# Antibody edits against a Nocardia peptidase inhibitor

The target is a peptidase inhibitor family I36 protein from Nocardia.

Target sequence: MMSVRRILAALTVAAAAATTGTVLYAAPAAAQPCPEGKLCLWVDPDAGGRALTLGAGQNIAGLEQPYFQNVNSLFNNTDENVCFYTDPDFTGDSVGVAGHQFIGDTETELPIGSNISSVRWETC

Starting antibody Fv, numbered sequentially along each chain: VH: QVQLVQSGAEVQKPGASVKVSCKASGYTFSPPDINWVRQATGQGLEWMGWMTPFFGKAGYAQKFQGRVTLTRNTSISTAYMELTSLRSEDTAVYYCATLDFGYPGGLFGFGYWGQGTLVTVSS VL: DIQLTQSPSSLSASVGDSVTITCRASQGISDYLAWYQQRPGKVPEVLIYAASNLESGVPSRFSGSGSGTDFTLTISSLQPEDVATYYCQKYYKGSYTFGQGTRLEIK

Modelled complex:
Amino acid sequence: MMSVRRILAALTVAAAAATTGTVLYAAPAAAQPCPEGKLCLWVDPDAGGRALTLGAGQNIAGLEQPYFQNVNSLFNNTDENVCFYTDPDFTGDSVGVAGHQFIGDTETELPIGSNISSVRWETC
Amino acid sequence: QVQLVQSGAEVQKPGASVKVSCKASGYTFSPPDINWVRQATGQGLEWMGWMTPFFGKAGYAQKFQGRVTLTRNTSISTAYMELTSLRSEDTAVYYCATLDFGYPGGLFGFGYWGQGTLVTVSS
Amino acid sequence: DIQLTQSPSSLSASVGDSVTITCRASQGISDYLAWYQQRPGKVPEVLIYAASNLESGVPSRFSGSGSGTDFTLTISSLQPEDVATYYCQKYYKGSYTFGQGTRLEIK
């Protein structure tokens, strides 16, 4: 019982940056696990397991655990192109993913597999 | 190998609707976005929209908003394009297509195309 | 919606000629532009991505340039197999819009 209330209070405090993270999507079925305007990365195929949510233009020079070299599905729910790299600091092999593309299994669908270490908003 | 197999040719009257299917195979998990593109005889390519099979989310080109609906049935790995209020200028071959991330850059390669479905609208 | 306008709509040239096809976007699209070749009876294939990058396996006589709103595809030393319709395509602001196409014929 107490853990649920602490989680809600923590989310409220984290929403102090609500000017950027509280984009209200107009979607009628708000059951979407990845809000409009976000890039979502999952540790398991088909949007399974823990999710990391990034805003468009939010570059990540080094993914942290559990996502470091362990992104197994992703959804670019933005209008922008994003590039994924095998090494930190936007180096190594890369693949670009267009907006509104869902990759249900990076291991079989991407040339770099799930081996993603950094993310930059660019065409590559 | 990834394959996109479409339903057969259709003949429709003005004012009717048509629904074209696209069965996607060769994916271990949910496929990427299914895009729909049409081409009238001797004319250019027209992108109609995208649909994300896992979420069932769709986005539409402005020209087709209000007349096209993109859906899917995940249990049979099939995407659908429904076009309503048909007119003679809707006569075209309709394609489903997916990106092929094996291309360098990965963003612009509709590398997998269905065989096309001819829709003829005549009185 | 961002519109792409190609010029010319069609052209006829001889083997060995150099031809230039332009694509103009109604708004800036950075380098989010691809060029496609569609041979008669075939599906389109990517030639150029990100405005200027040559796709693997595409002959070096094809080149692309531009950014923002104005883009160019150049085919040097035309070959008979270059008979096709050429399209520019952008992905930007949620759409995969094609240009109207440029039909190339060889005399």
């Amino acid at each position: 019982m107490m853990s649920v209330r602490r989680i809600l209070a923590a989310l409220t405090v984290a929403a102090a940056a609500a000017t950027t993270g509280t984009v209200l999507y107009a979607a009628p079925a708000a059951a979407q696990p990845c809000p409009e305007g976000k890039l979502c990365l999952w540790v398991d195929p088909d949007a399974g397991g823990r999710a990391l949510t990034l805003g468009a233009g939010q570059n990540i020079a080094g993914l942290e655990q559990p996502y470091f070299q362990n992104v197994n599905s992703l959804f670019n729910n933005t209008d922008e192109n994003v590039c994924f790299y095998t090494d930190p600091d936007f180096t190594g092999d890369s693949v670009g993913v267009a907006g509104h593309q869902f990759i249900g299994d990076t291991e079989t669908e991407l040339p770099i597999g799930s081996n993603i270490s950094s993310v930059r908003w660019e065409t590559c | 190998q990834v394959q996109l197999v479409q339903s057969g040719a259709e003949v429709q009257k003005p004012g009717a609707s048509v629904k074209v299917s696209c069965k996607a195979s060769g994916y271990t998990f949910s496929p990427p976005d299914i895009n729909w593109v049409r081409q009238a005889t001797g004319q250019g390519l027209e992108w109609m929209g995208w649909m994300t099979p896992f979420f069932g989310k769709a986005g539409y080109a402005q020209k087709f908003q209000g007349r096209v609906t993109l859906t899917r049935n995940t249990s049979i790995s099939t995407a659908y394009m429904e076009l309503t209020s048909l007119r003679s200028e809707d006569t075209a071959v309709y394609y489903c297509a997916t990106l092929d991330f094996g291309y360098p850059g990965g963003l612009f390669g509709f590398g997998y195309w269905g065989q096309g479905t001819l829709v003829t609208v005549s009185s | 919606d961002i519109q792409l306008t190609q010029s010319p709509s069609s052209l006829s040239a001889s083997v060995g000629d150099s031809v230039t096809i332009t694509c103009r976007a109604s708004q800036g699209i950075s380098d989010y532009l691809a060029w496609y070749q569609q041979r008669p009876g075939k599906v389109p294939e990517v030639l150029i991505y990100a405005a200027s990058n040559l796709e693997s396996g595409v002959p070096s006589r094809f080149s692309g340039s531009g950014s923002g709103t104005d883009f160019t595809l150049t085919i040097s030393s035309l070959q008979p197999e270059d008979v096709a319709t050429y399209y520019c395509q952008k992905y930007y602001k949620g759409s995969y819009t094609f240009g109207q196409g440029t039909r190339l014929e060889i005399k």

All structures and binding effects here are computational predictions, and none has been measured.

## The CDR-H1 and CDR-H2 loops

Heavy-chain P31 only grazes the target's F102. What does P31S do?

The mutant ranks about level with the starting design, which remains the lead. Serine hydrogen-bonds to target E109 and the backbone of G104, but the pose shifts and heavy-chain F29 leaves target P45, D46 and D105. The gains and losses may cancel.

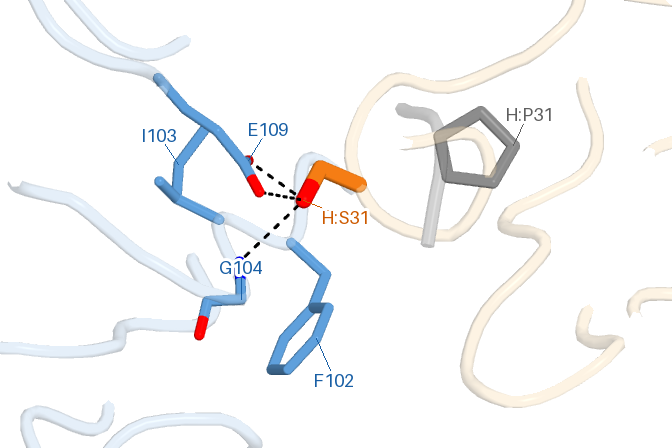
Heavy-chain P31S near target F102, I103, G104 and E109, with the old side chain gray, the new one orange and target residues blue. In every panel, a dashed line is a polar contact in that particular model; some don't hold up in repeat predictions, and the text doesn't count them.

Heavy-chain K57 forms a salt bridge with target E36. How does K57H compare?

The calculation sees little difference, and the edit is not kept. The mostly neutral histidine gives up the bridge and rests against target F75. In the shifted pose, heavy-chain P32 and D33 gain contacts along target Q101 to I103, while heavy-chain S30 loses its hydrogen bonds to target D46. The bridge appears replaceable.

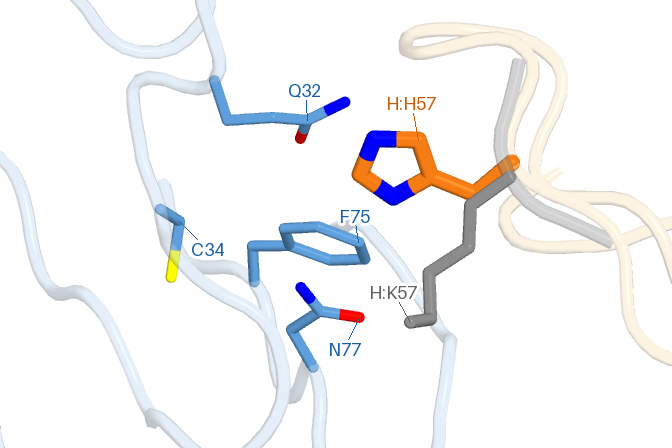
Heavy-chain K57H with target Q32, C34, F75 and N77.

Heavy-chain T52 hydrogen-bonds to the backbone of target H100 and lies against F102, while heavy-chain P104 has no steady target contact. What follows from T52V+P104G?

This mutant ranks better and becomes the current lead. Valine packs against target F75 and H100, and glycine stays clear of the target. Heavy-chain P32 settles onto target Q101 to I103, though heavy-chain S30 lets go of target D46. A nonpolar side chain may suit this aromatic patch, or glycine may relax CDR-H3; the two effects cannot be separated.

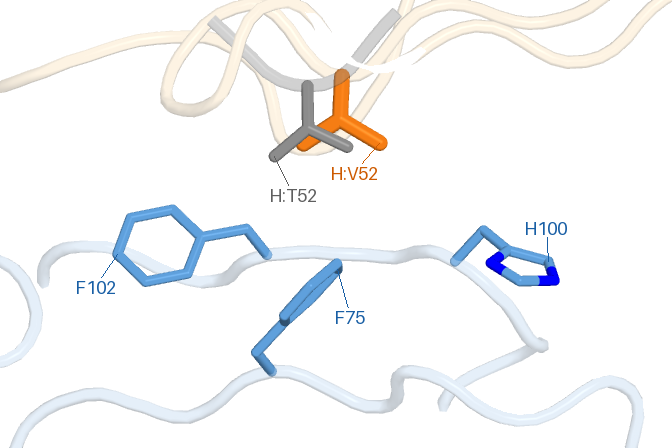
Heavy-chain T52V with target F75, H100 and F102.

## The middle of CDR-H3

Heavy-chain Y103 makes no lasting contact with the target. Does Y103P matter?

It is computed to be favorable and is carried forward. Proline makes no lasting contact either, so contacts do not explain the gain. Its ring restricts the backbone and might steady a useful loop shape.

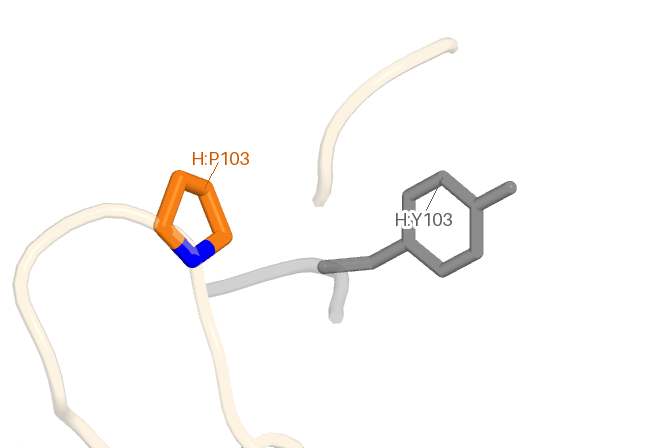
Heavy-chain Y103P, with no target residue close enough to draw.

Next door, heavy-chain G102 also lacks a steady contact. What about G102R?

The calculation disfavors it, and glycine stays. Arginine finds no stable partner on the target, the pose moves, and heavy-chain F29 loses target D105. The loop may need glycine's backbone freedom here.

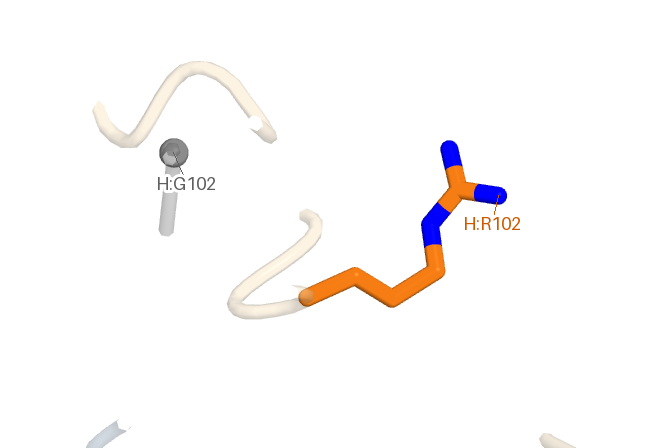
Heavy-chain G102R, with no target residue close enough to draw.

## Around the target's H100 to I103 strand

Heavy-chain D33 packs against and hydrogen-bonds to target Q101, and light-chain Y96 brushes target A98. How does heavy-chain D33W + light-chain Y96F fare?

The pair is predicted to impair binding severely and is dropped. Tryptophan lies against target Q101 and hydrogen-bonds to the backbone of H100, while phenylalanine just reaches target G99. The pose shifts, and heavy-chain V52 trades target H100 for F102. The large indole may crowd this strand, though the missing tyrosine hydroxyl could contribute.

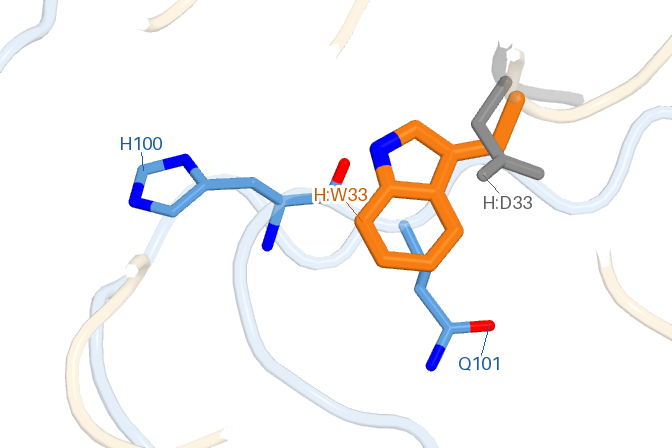
Heavy-chain D33W with target H100 and Q101.

Heavy-chain F101 packs against target I103 and L110. What happens with F101I?

The mutant ranks worse than the current lead, so phenylalanine is retained. Isoleucine only skims target Q101, I103, E109 and L110. The shifted pose adds contacts elsewhere, including heavy-chain F108 on target V97, without making up the difference. A shorter, branched side chain probably cannot cover this hydrophobic patch as the ring does.

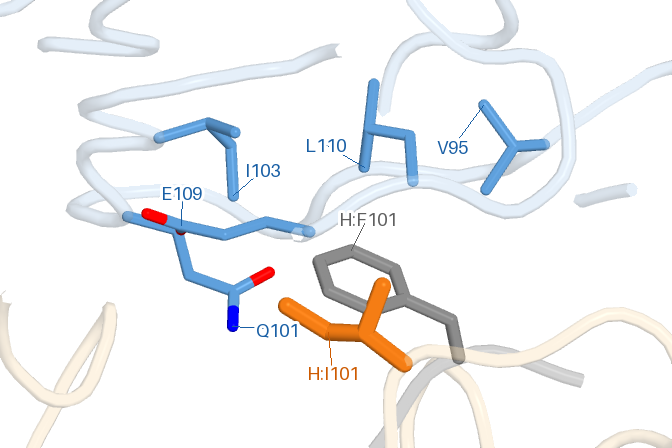
Heavy-chain F101I with target V95, Q101, I103, E109 and L110.

Heavy-chain L99 rests against target Q101. What is the effect of L99P?

It is predicted to be advantageous and joins the current lead. Proline scarcely reaches Q101, but heavy-chain D33 now packs against and hydrogen-bonds to target H100, and heavy-chain K57 bonds to target N77. Meanwhile heavy-chain F29 loses target D46 and D105, and heavy-chain V52 loses target F75. Proline may help by bracing the base of CDR-H3 or making room for the target strand.

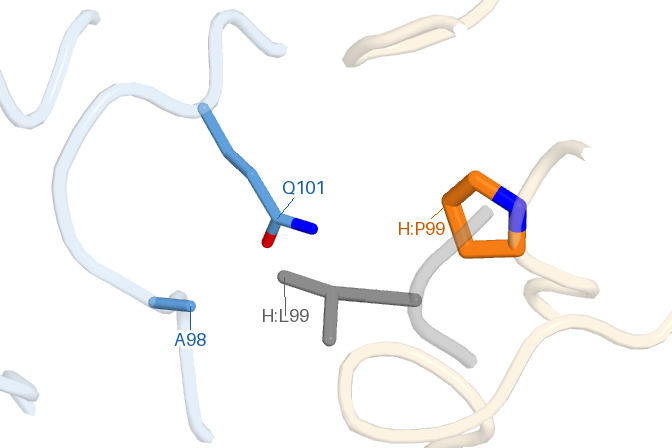
Heavy-chain L99P with target A98 and Q101.

In the current lead, light-chain Y96 packs against target H100. How does Y96H rank?

It ranks worse and is set aside. Histidine holds no steady contact, and as the pose shifts, heavy-chain D33 and V52 also lose target H100. Heavy-chain V52 gains target F75 instead, and heavy-chain F108 gains target G96 and V97. Tyrosine's longer reach may help seat H100 between the antibody chains.

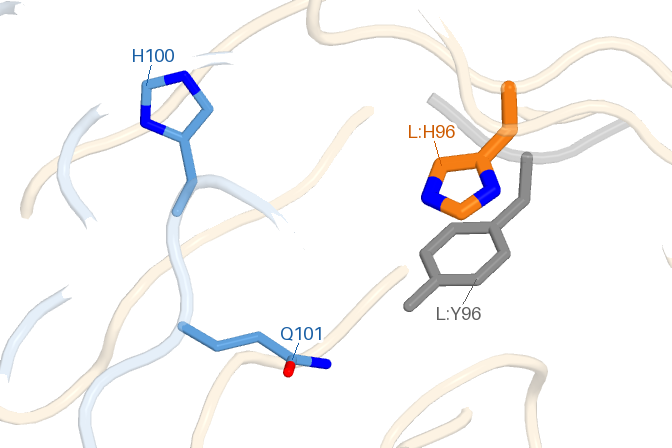
Light-chain Y96H with target H100 and Q101.

Heavy-chain P32 lies against target Q101 and I103. What does P32T change?

The edit is predicted to be highly damaging and is rejected. No reliable pose emerges, so new contacts cannot be read. Proline may hold CDR-H1 in a shape that fits this strand.

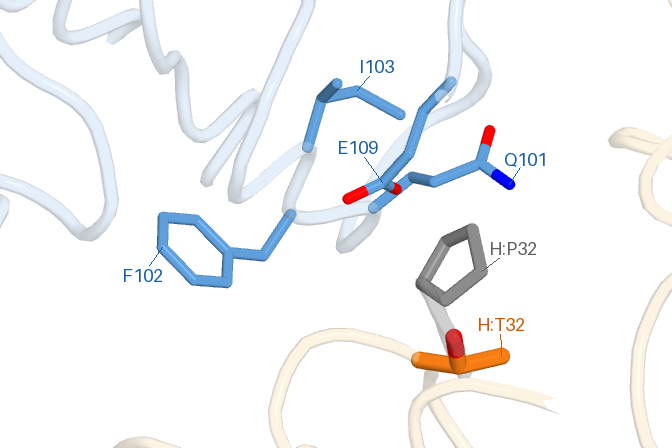
Heavy-chain P32T with target Q101, F102, I103 and E109.

Heavy-chain D33 now packs against and hydrogen-bonds to target H100. How does D33Y do on its own?

It ranks far worse, and aspartate stays. Tyrosine packs against target H100 and Q101 without that hydrogen bond, while heavy-chain V52 and light-chain Y91 both lose H100. Together with the tryptophan mutant, this suggests that a bulky aromatic at heavy-chain position 33 displaces its neighbors from the histidine.

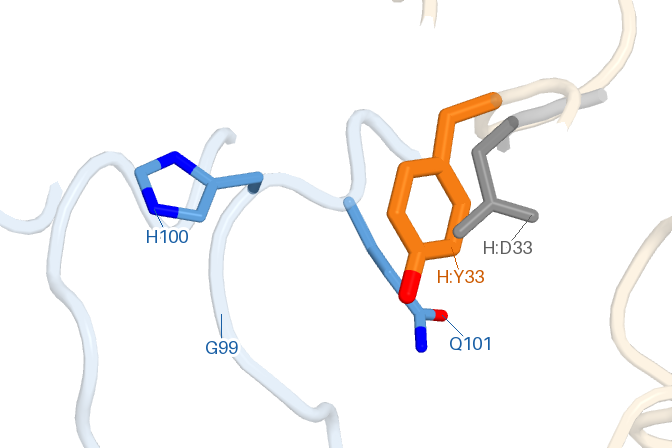
Heavy-chain D33Y with target G99, H100 and Q101.

## Aromatic contacts and their neighbors

Heavy-chain F55 covers target F75 and F102, and light-chain Y32 packs against target N81 and T123. What comes of heavy-chain F55T + light-chain Y32H?

The combination is computed to be strongly unfavorable, leaving the current lead unchanged. In a shifted pose, threonine keeps target F75 but loses F102. Histidine hydrogen-bonds to target N81 and T123 and still packs on T123. Lost aromatic packing is a plausible cause, but either edit could be responsible.

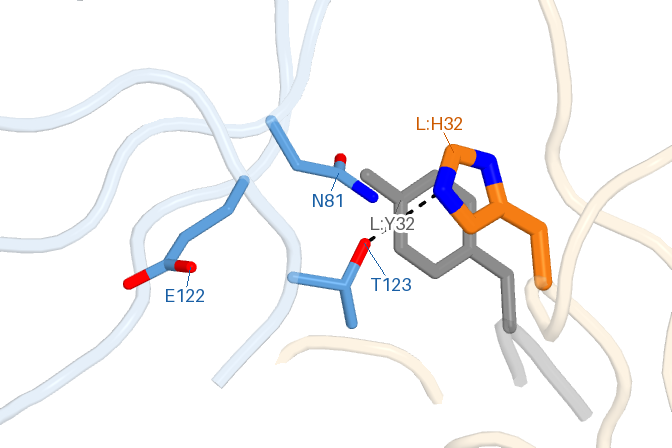
Light-chain Y32H with target N81, E122 and T123.

Heavy-chain P32 sits against target Q101 and I103, and light-chain K93 forms a salt bridge with target E80. Where does heavy-chain P32Y + light-chain K93R rank?

It ranks far worse than the current lead and is discarded. The calculation finds no dependable pose. Since arginine keeps the positive charge and P32T alone was similarly disfavored, losing proline is the likelier cause, although K93R is not tested separately.

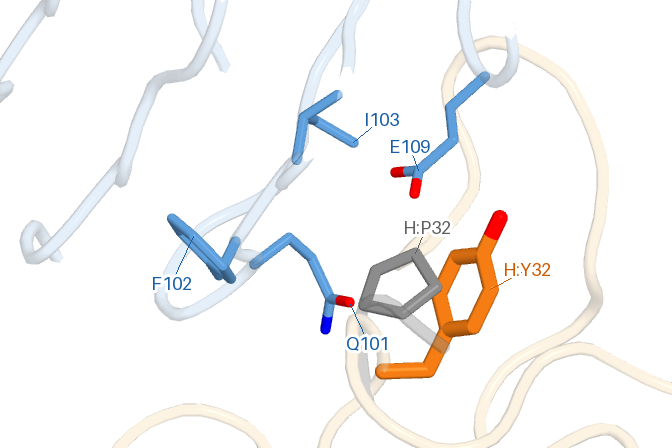
Heavy-chain P32Y with target Q101, F102, I103 and E109.

Heavy-chain W50 packs against target H100, and heavy-chain F55 against target F75 and F102. What does W50Q+F55I do?

Binding is predicted to be greatly impaired, and neither edit is kept. The antibody cannot be placed with confidence. Both edits remove rings that face target rings, which probably costs broad packing surfaces, but their shares are unknown.

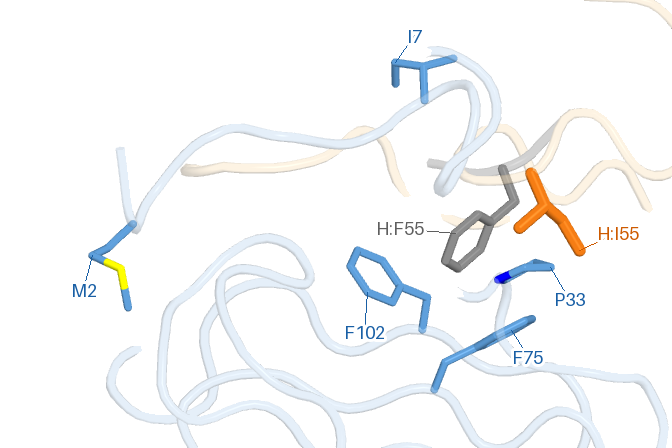
Heavy-chain F55I with target M2, I7, P33, F75 and F102.

Heavy-chain F29 has no steady target contact in the current lead. What does F29Y bring?

The edit is predicted to improve binding and is adopted. Tyrosine packs against target P45, D46 and D105, as phenylalanine did at the start. Heavy-chain S30 regains its hydrogen bonds to target D46, and heavy-chain V52 returns to target F75. In exchange, heavy-chain P32 loses its packing on target Q101 and I103, and heavy-chain D33 its bond to target H100. The hydroxyl may make the ring a better neighbor for aspartates, though no hydrogen bond from it is seen.

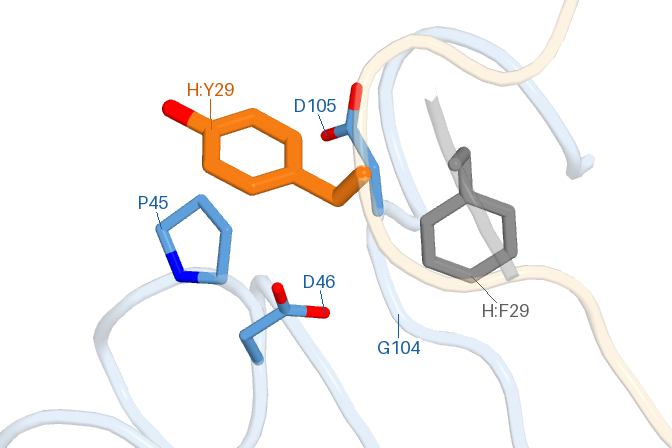
Heavy-chain F29Y with target P45, D46, G104 and D105.

## What the predictions favor

The best design carries heavy-chain F29Y+T52V+L99P+Y103P+P104G and the original light chain. It ranks far better than the start, with a confidently predicted interface.

Final sequence: VH: QVQLVQSGAEVQKPGASVKVSCKASGYTYSPPDINWVRQATGQGLEWMGWMVPFFGKAGYAQKFQGRVTLTRNTSISTAYMELTSLRSEDTAVYYCATPDFGPGGGLFGFGYWGQGTLVTVSS VL: DIQLTQSPSSLSASVGDSVTITCRASQGISDYLAWYQQRPGKVPEVLIYAASNLESGVPSRFSGSGSGTDFTLTISSLQPEDVATYYCQKYYKGSYTFGQGTRLEIK

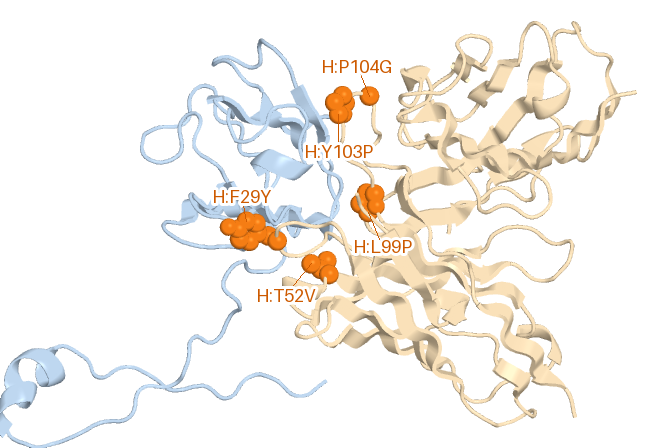
The final complex, with the target pale blue, the binder pale orange and the side chains that differ from the start as orange spheres.

The predictions favor aromatic and nonpolar cover for the target's central surface. Heavy-chain W50 meets target H100, and heavy-chain V52, F54 and F55 gather around target F102, with V52 and F55 also on F75. Heavy-chain F101 covers target I103 and L110, where its ring is preferred to isoleucine. Heavy-chain L107 and F108 extend the packing over target G96 to A98, though neither was varied.

Polar groups appear to suit the edges. Heavy-chain Y29 and S30 engage the target's D46 loop, light-chain Y32 meets target N81 and T123, and light-chain Y91 bonds to the backbone of target D79 and G99. Heavy-chain K57 and light-chain K93 pair with target E36 and E80, although histidine is predicted to be tolerated at heavy-chain 57.

Loop shape also seems to matter, with proline favored at heavy-chain 32, 99 and 103 and glycine over arginine at heavy-chain 102. The predictions argue against bulky aromatics at heavy-chain 33, histidine at light-chain 96 and, on the evidence of paired edits only, removing the rings at heavy-chain 50 and 55.